# Mutating a nanobody against KhpA

Our target is the bacterial RNA-binding protein KhpA.

Target sequence: MVELVEYIAKNLVENPQKVEITSVKEKDELRITLRVEQNDMGKVIGKQGKIAKAIRSILKAVSLKENIKVNLEIEEIK

Starting nanobody, numbered sequentially along the chain: QVQLVETGGGLVQAGGSLRLSCATSGFIDGILKEGWYRQAPGKERELVASILLAGVLKYADSVKGRFTISRDNAKNTISLEMNSLKPDDTAVYYCNIKGLYDLGEDNWGQGTQVTVSS

The two are predicted to dock like this:
Amino acid sequence: MVELVEYIAKNLVENPQKVEITSVKEKDELRITLRVEQNDMGKVIGKQGKIAKAIRSILKAVSLKENIKVNLEIEEIK
Amino acid sequence: QVQLVETGGGLVQAGGSLRLSCATSGFIDGILKEGWYRQAPGKERELVASILLAGVLKYADSVKGRFTISRDNAKNTISLEMNSLKPDDTAVYYCNIKGLYDLGEDNWGQGTQVTVSS
């Protein structure tokens, strides 16, 4: 799951070296935080959140097959 | 098992155009990324153009404005239109599909030779 988020993010951004991913597993939920540079936020979120929605839809499909709940947060690197 | 067949390569003079096609057959359980890569003699294979699942197009800087990637869902093909070709574009061109559930390895075709003479 984390590897999928990493692959997608690195293919979207201008600076893949500044892609940071952390995750915390709680009982039956995986919480993934994707962090990118400010200049790359628009590339991951997309117009009106369209790209972020596509990423979450992909994660939903995979999560159902793997029987785990997944939550994705997208943040700017500070 | 998915099979990829590249066609449309050939010899062309600088400034000319070619259109590559990639026919896909077989089964992939979810497509994440599809793309065209090229490998010139003595160089590593490099990304030329790609389509990520959400319809995000990406091009190598060296081909921006000259090449266009597209997908025809009715024909199940991925195309690369190449205009204003330069000798530096000479390479074997490969199509590739990355599956949603198989991040470890790619689906490669056999490649098609593109040769651009000066």

Every structure and every verdict on binding here is a prediction, and none is an experimental measurement.

## K98Y

We begin in the binder's CDR3, where Lys98 lies against target Tyr7, and substitute tyrosine. The mutant scores below the parent sequence, here the starting design. The ring still meets Tyr7, but contacts shift elsewhere, and binder Asp29 loses its salt bridge to target Lys65. The stiffer side chain may reseat the loops.

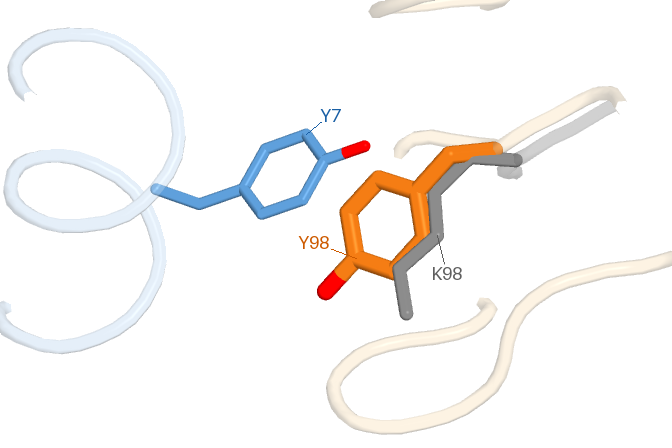
K98Y beside target Tyr7, with the old side chain gray, the new one orange and target residues blue. Dashes in these pictures mark polar contacts in a single prediction; the description keeps to bonds found in a majority of the models.

## K33V

Binder Lys33, in CDR1, touches target Tyr7 and Asn11 and hydrogen-bonds to the latter. The calculation disfavors valine here. It keeps only the Tyr7 contact, probably because it is too short to reach Asn11, and its side chain cannot hydrogen-bond.

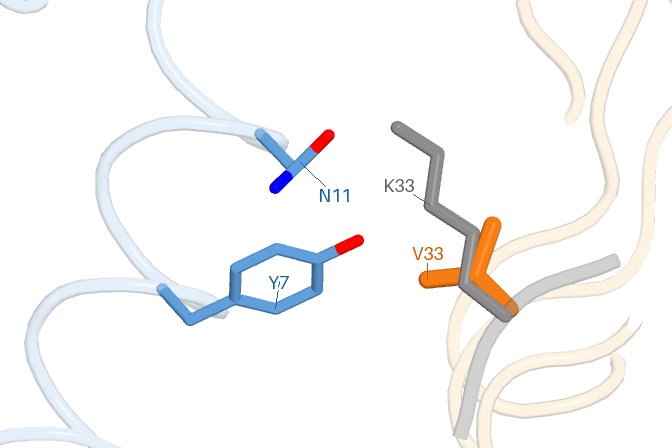
K33V with target Tyr7 and Asn11.

## G55I

Over in CDR2, binder Gly55 has no lasting contact with the target. We make it isoleucine, and this mutant is favored. The new side chain rests on target Lys50 and Ile51, likely covering exposed hydrocarbon that glycine could not. G55I joins the parent sequence.

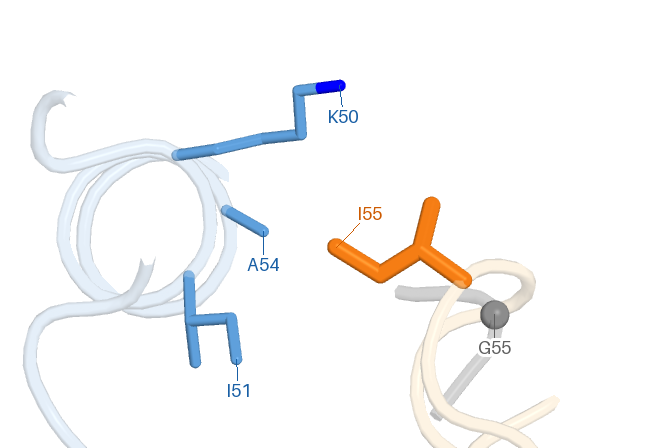
G55I with target Lys50, Ile51 and Ala54.

## L32V/Y101S/L103F

Now we change three binder residues together. Leu32 in CDR1 touches target Leu4, Tyr7 and Ile8. In CDR3, Tyr101 lies on target Val62 and Lys65, and Leu103 on Glu3, Leu4 and Tyr7.

The mutant scores level with the parent sequence, which we keep. Val32 and Phe103 retain their partners, while Ser101 lets go. Binder Leu53 and Leu100 pick up hydrophobic contacts, which may offset that loss.

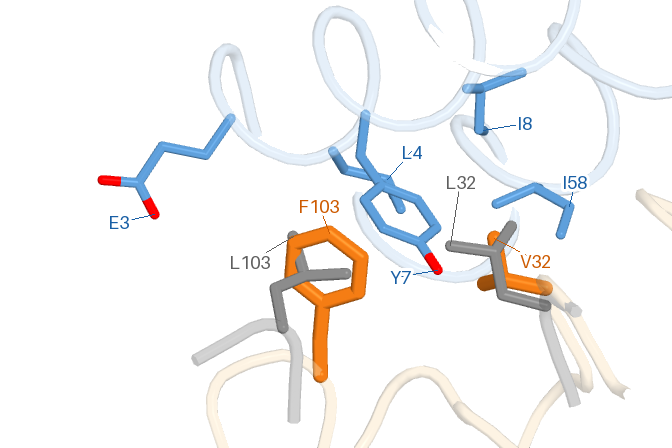
L32V and L103F with target Glu3, Leu4, Tyr7, Ile8 and Ile58.

## L52Y

Binder Leu52, in CDR2, sits against target Asn11 and Leu12. With tyrosine there, the design scores far below the parent sequence. No reliable bound arrangement emerges, so we have no contacts to inspect. Perhaps the ring is too large for the space.

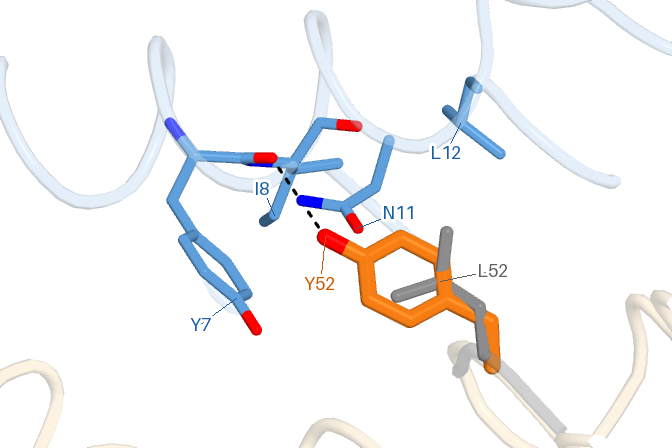
L52Y with target Tyr7, Ile8, Asn11 and Leu12.

## L103W

What about tryptophan for binder Leu103, which covers target Glu3, Leu4 and Tyr7? The calculation shows no real preference, and leucine stays. The indole meets the same three residues, suggesting room for bulk, although the binder's Asp29 salt bridge and Lys98 contact disappear.

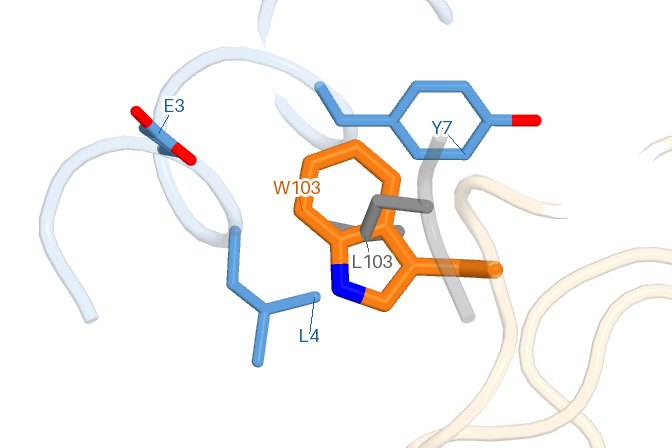
L103W with target Glu3, Leu4 and Tyr7.

## L32P/K33G/I55D

Here we replace binder Leu32, which touches target Leu4, Tyr7 and Ile8; Lys33, which hydrogen-bonds to target Asn11; and Ile55, which rests on target Lys50 and Ile51.

The combination is disfavored. Pro32 trades Tyr7 for target Ile58, Gly33 only grazes Tyr7, and Asp55 forms a salt bridge with Lys50 but leaves Ile51. The new charge pair apparently cannot cover the losses, though we cannot single out one mutation.

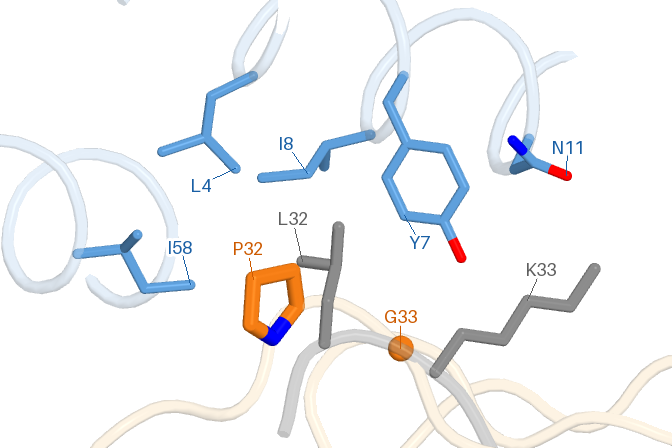
L32P and K33G with target Leu4, Tyr7, Ile8, Asn11 and Ile58.

## K33H

We return to binder Lys33, with its hydrogen bond to target Asn11, and try histidine. This one scores above the parent sequence. His33 hydrogen-bonds to target Tyr7 and lies against both Tyr7 and Asn11. Its ring seems to combine a flat packing surface with a polar group, which valine lacked. We carry K33H forward.

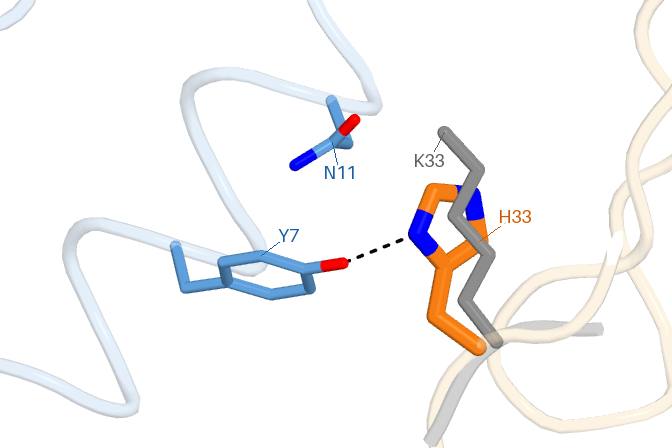
K33H with target Tyr7 and Asn11.

## L103I

Binder Leu103 now touches target Leu4 and Tyr7. Swapping it for isoleucine leaves the outcome essentially unchanged, so we retain leucine. Ile103 adds target Glu3 to those contacts, but the site seems indifferent to the exact hydrophobic shape.

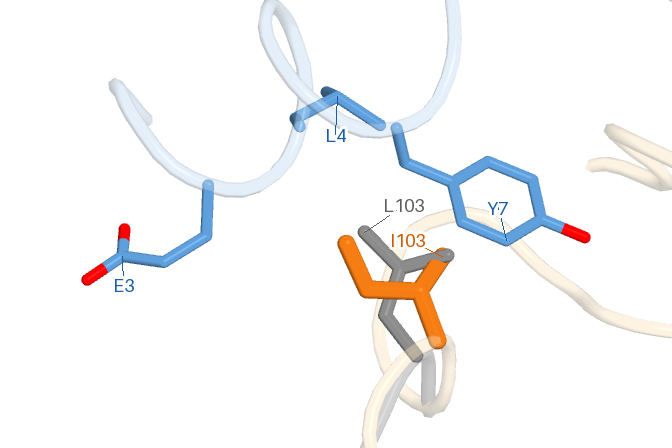
L103I with target Glu3, Leu4 and Tyr7.

## L32V

Next we shorten binder Leu32, currently against target Tyr7 and Ile8, to valine. Mutant and parent sequence score about alike, and Leu32 remains. Valine holds both contacts and adds target Leu4, while binder Tyr101 slips off target Val62. A smaller aliphatic group appears sufficient.

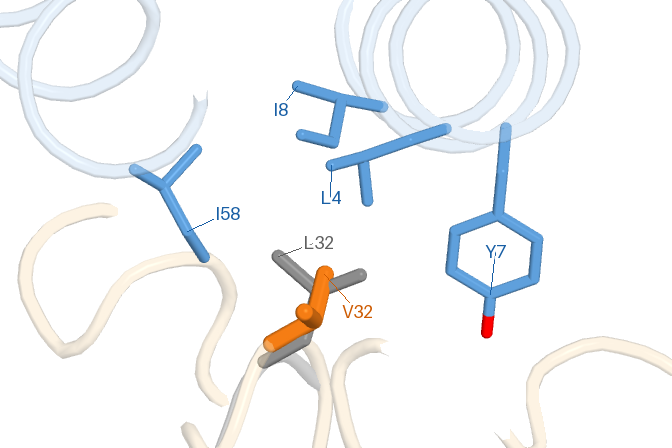
L32V with target Leu4, Tyr7, Ile8 and Ile58.

## L32F

Going up in size, we put phenylalanine in place of binder Leu32, on target Tyr7 and Ile8. The calculation disfavors it. Phe32 touches the same residues that valine did, but binder Ile55 loses target Ile51. The ring may nudge the nanobody enough to loosen CDR2.

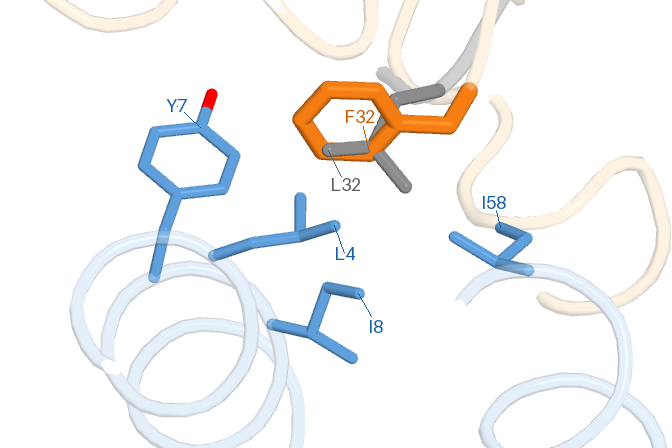
L32F with target Leu4, Tyr7, Ile8 and Ile58.

## L32I/H33G/G104N

This mutant alters binder Leu32, on target Tyr7 and Ile8; His33, on target Tyr7 and Asn11; and Gly104, a CDR3 residue with no stable partner.

It scores far below the parent sequence. Ile32 adds target Leu4 and Ile58, but neither Gly33 nor Asn104 engages, and binder Leu53, Leu100 and Tyr101 all shed hydrophobic contacts. Losing the histidine is a plausible cause, though it is not tested alone here.

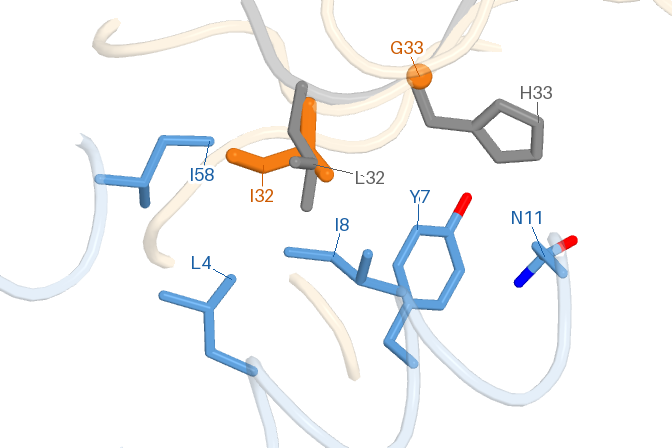
L32I and H33G with target Leu4, Tyr7, Ile8, Asn11 and Ile58.

## L32F/K58Q/G104H

We again change binder Leu32, on target Tyr7 and Ile8, and the unengaged Gly104. With them goes binder Lys58 in CDR2, which hydrogen-bonds to the backbone of target Asn11.

The set is strongly disfavored. Gln58 preserves the backbone bond, and His104 gains a hydrogen bond to target Glu3. As with L32F alone, Phe32 adds target Leu4 while binder Ile55 leaves target Ile51. The contacts do not explain why this drop is larger.

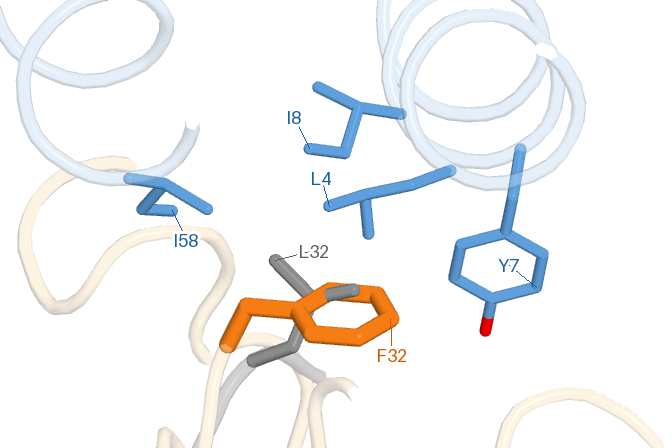
L32F with target Leu4, Tyr7, Ile8 and Ile58.

## L32F/V56P/L103T

Consider replacing three hydrophobic binder residues: Leu32 on target Tyr7 and Ile8, Val56 in CDR2 on target Leu12 and Ile51, and Leu103 on target Leu4 and Tyr7.

The result falls far below the parent sequence, with no dependable model of the complex. Phe32 is already disfavored alone. Proline might also distort CDR2, and threonine offers less nonpolar surface, but we cannot separate these effects.

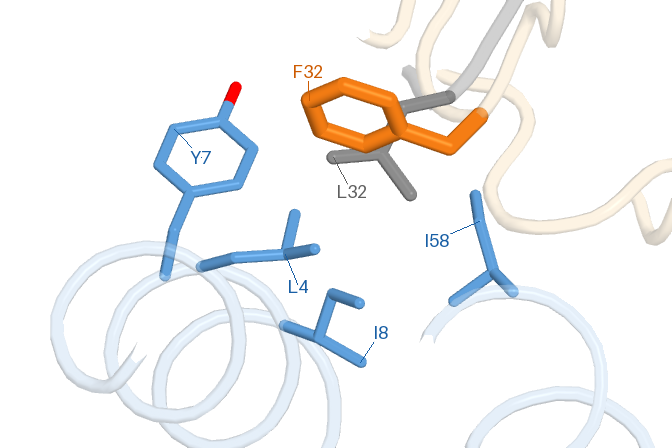
L32F with target Leu4, Tyr7, Ile8 and Ile58.

## G104H

Now we take histidine on its own at binder Gly104, which has no steady partner. The calculation neither favors nor disfavors it, and we keep glycine. His104 again hydrogen-bonds to target Glu3. If that bond is exposed to solvent, it may do little more than replace one with water.

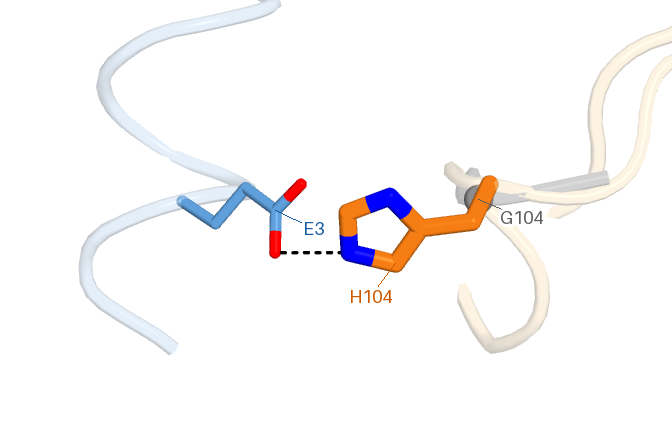
G104H with target Glu3.

## L52K

Back at binder Leu52, against target Asn11 and Leu12, we introduce lysine. This is heavily disfavored, and the complex can no longer be placed with confidence. Taken with tyrosine, it suggests a snug nonpolar site that accepts neither a large polar ring nor a charge.

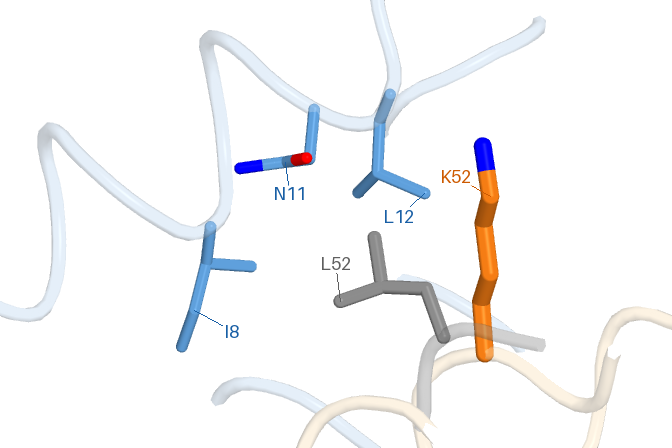
L52K with target Ile8, Asn11 and Leu12.

## L100F

Binder Leu100, in CDR3, lies on target Ile58 and Val62. Phenylalanine here scores above the parent sequence and is carried forward. Its ring spans target Leu4 as well, and binder Tyr101 gains target Ala61. Fuller coverage of this hydrophobic patch probably outweighs two binder losses: the Asp29 salt bridge and Leu53's contact with target Ile58.

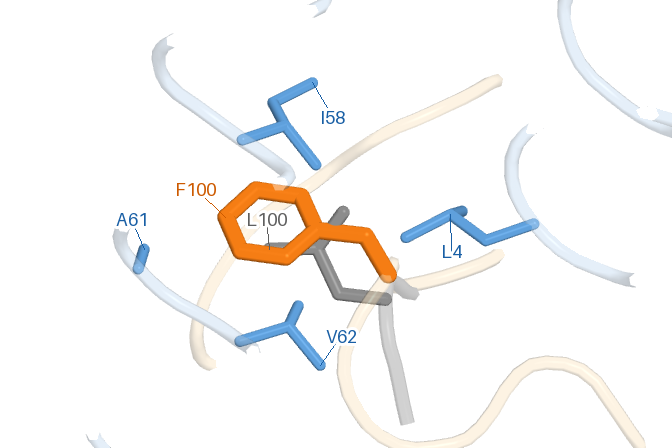
L100F with target Leu4, Ile58, Ala61 and Val62.

## K58I/K98R/E105L

Here we replace three charged binder residues. Lys58 hydrogen-bonds to the backbone of target Asn11, Lys98 rests on target Tyr7, and Glu105 in CDR3 has no persistent contact.

The calculation favors the trio, and all three enter the parent sequence. Binder Ile58 only brushes Asn11, Arg98 both lies against Tyr7 and hydrogen-bonds to it, and Leu105 stays clear of the target. Binder Leu53 also gains target Ala54. The arginine is a tempting explanation, but no mutant isolates it.

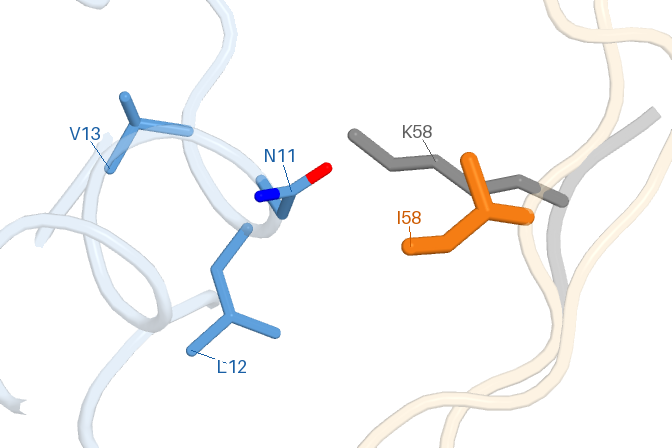
K58I with target Asn11, Leu12 and Val13.

## F100H

Binder Phe100 covers target Leu4, Ile58 and Val62, and we exchange it for histidine. The mutant scores below the parent sequence, so phenylalanine stays. His100 keeps only target Ile58, and binder Tyr101 loses target Ala61. A smaller, polar ring seems a poor match for these aliphatic side chains.

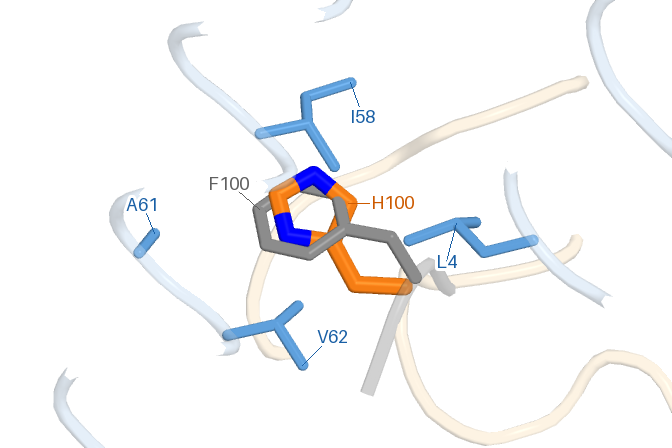
F100H with target Leu4, Ile58, Ala61 and Val62.

## The resulting design

The best design overall carries K33H/G55I/K58I/K98R/L100F/E105L. It scores far above the starting nanobody, and its interface is predicted with confidence.

Final sequence: QVQLVETGGGLVQAGGSLRLSCATSGFIDGILHEGWYRQAPGKERELVASILLAIVLIYADSVKGRFTISRDNAKNTISLEMNSLKPDDTAVYYCNIRGFYDLGLDNWGQGTQVTVSS

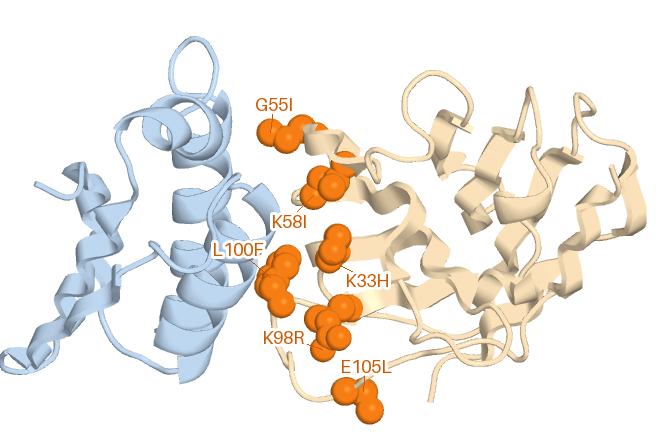
The whole final complex, with the target pale blue, the binder pale orange and side chains that differ from the start as orange spheres.

## What KhpA wants from a binder

The predictions favor hydrophobic coverage of this helical surface, with the size matched to each site. Phenylalanine suits binder position 100, over target Leu4, Ile58 and Val62. Isoleucine suits binder position 55, against target Lys50 and Ile51. Binder position 52 does best with leucine, beside target Asn11 and Leu12, while position 32 takes leucine or valine against target Tyr7 and Ile8. Binder Leu53, Val56 and Tyr101 extend the covered area, and position 103 accepts several hydrophobic shapes.

Around target Tyr7, the calculation favors side chains that both pack and hydrogen-bond: histidine at binder position 33 and, less certainly, arginine at 98.

In the binder, the predictions argue against tyrosine or lysine at 52, phenylalanine at 32, valine and probably glycine at 33, tyrosine at 98 and histidine at 100. Polar contacts with target Glu3 or Lys65 appear to matter less than a close fit on the hydrophobic surface between them.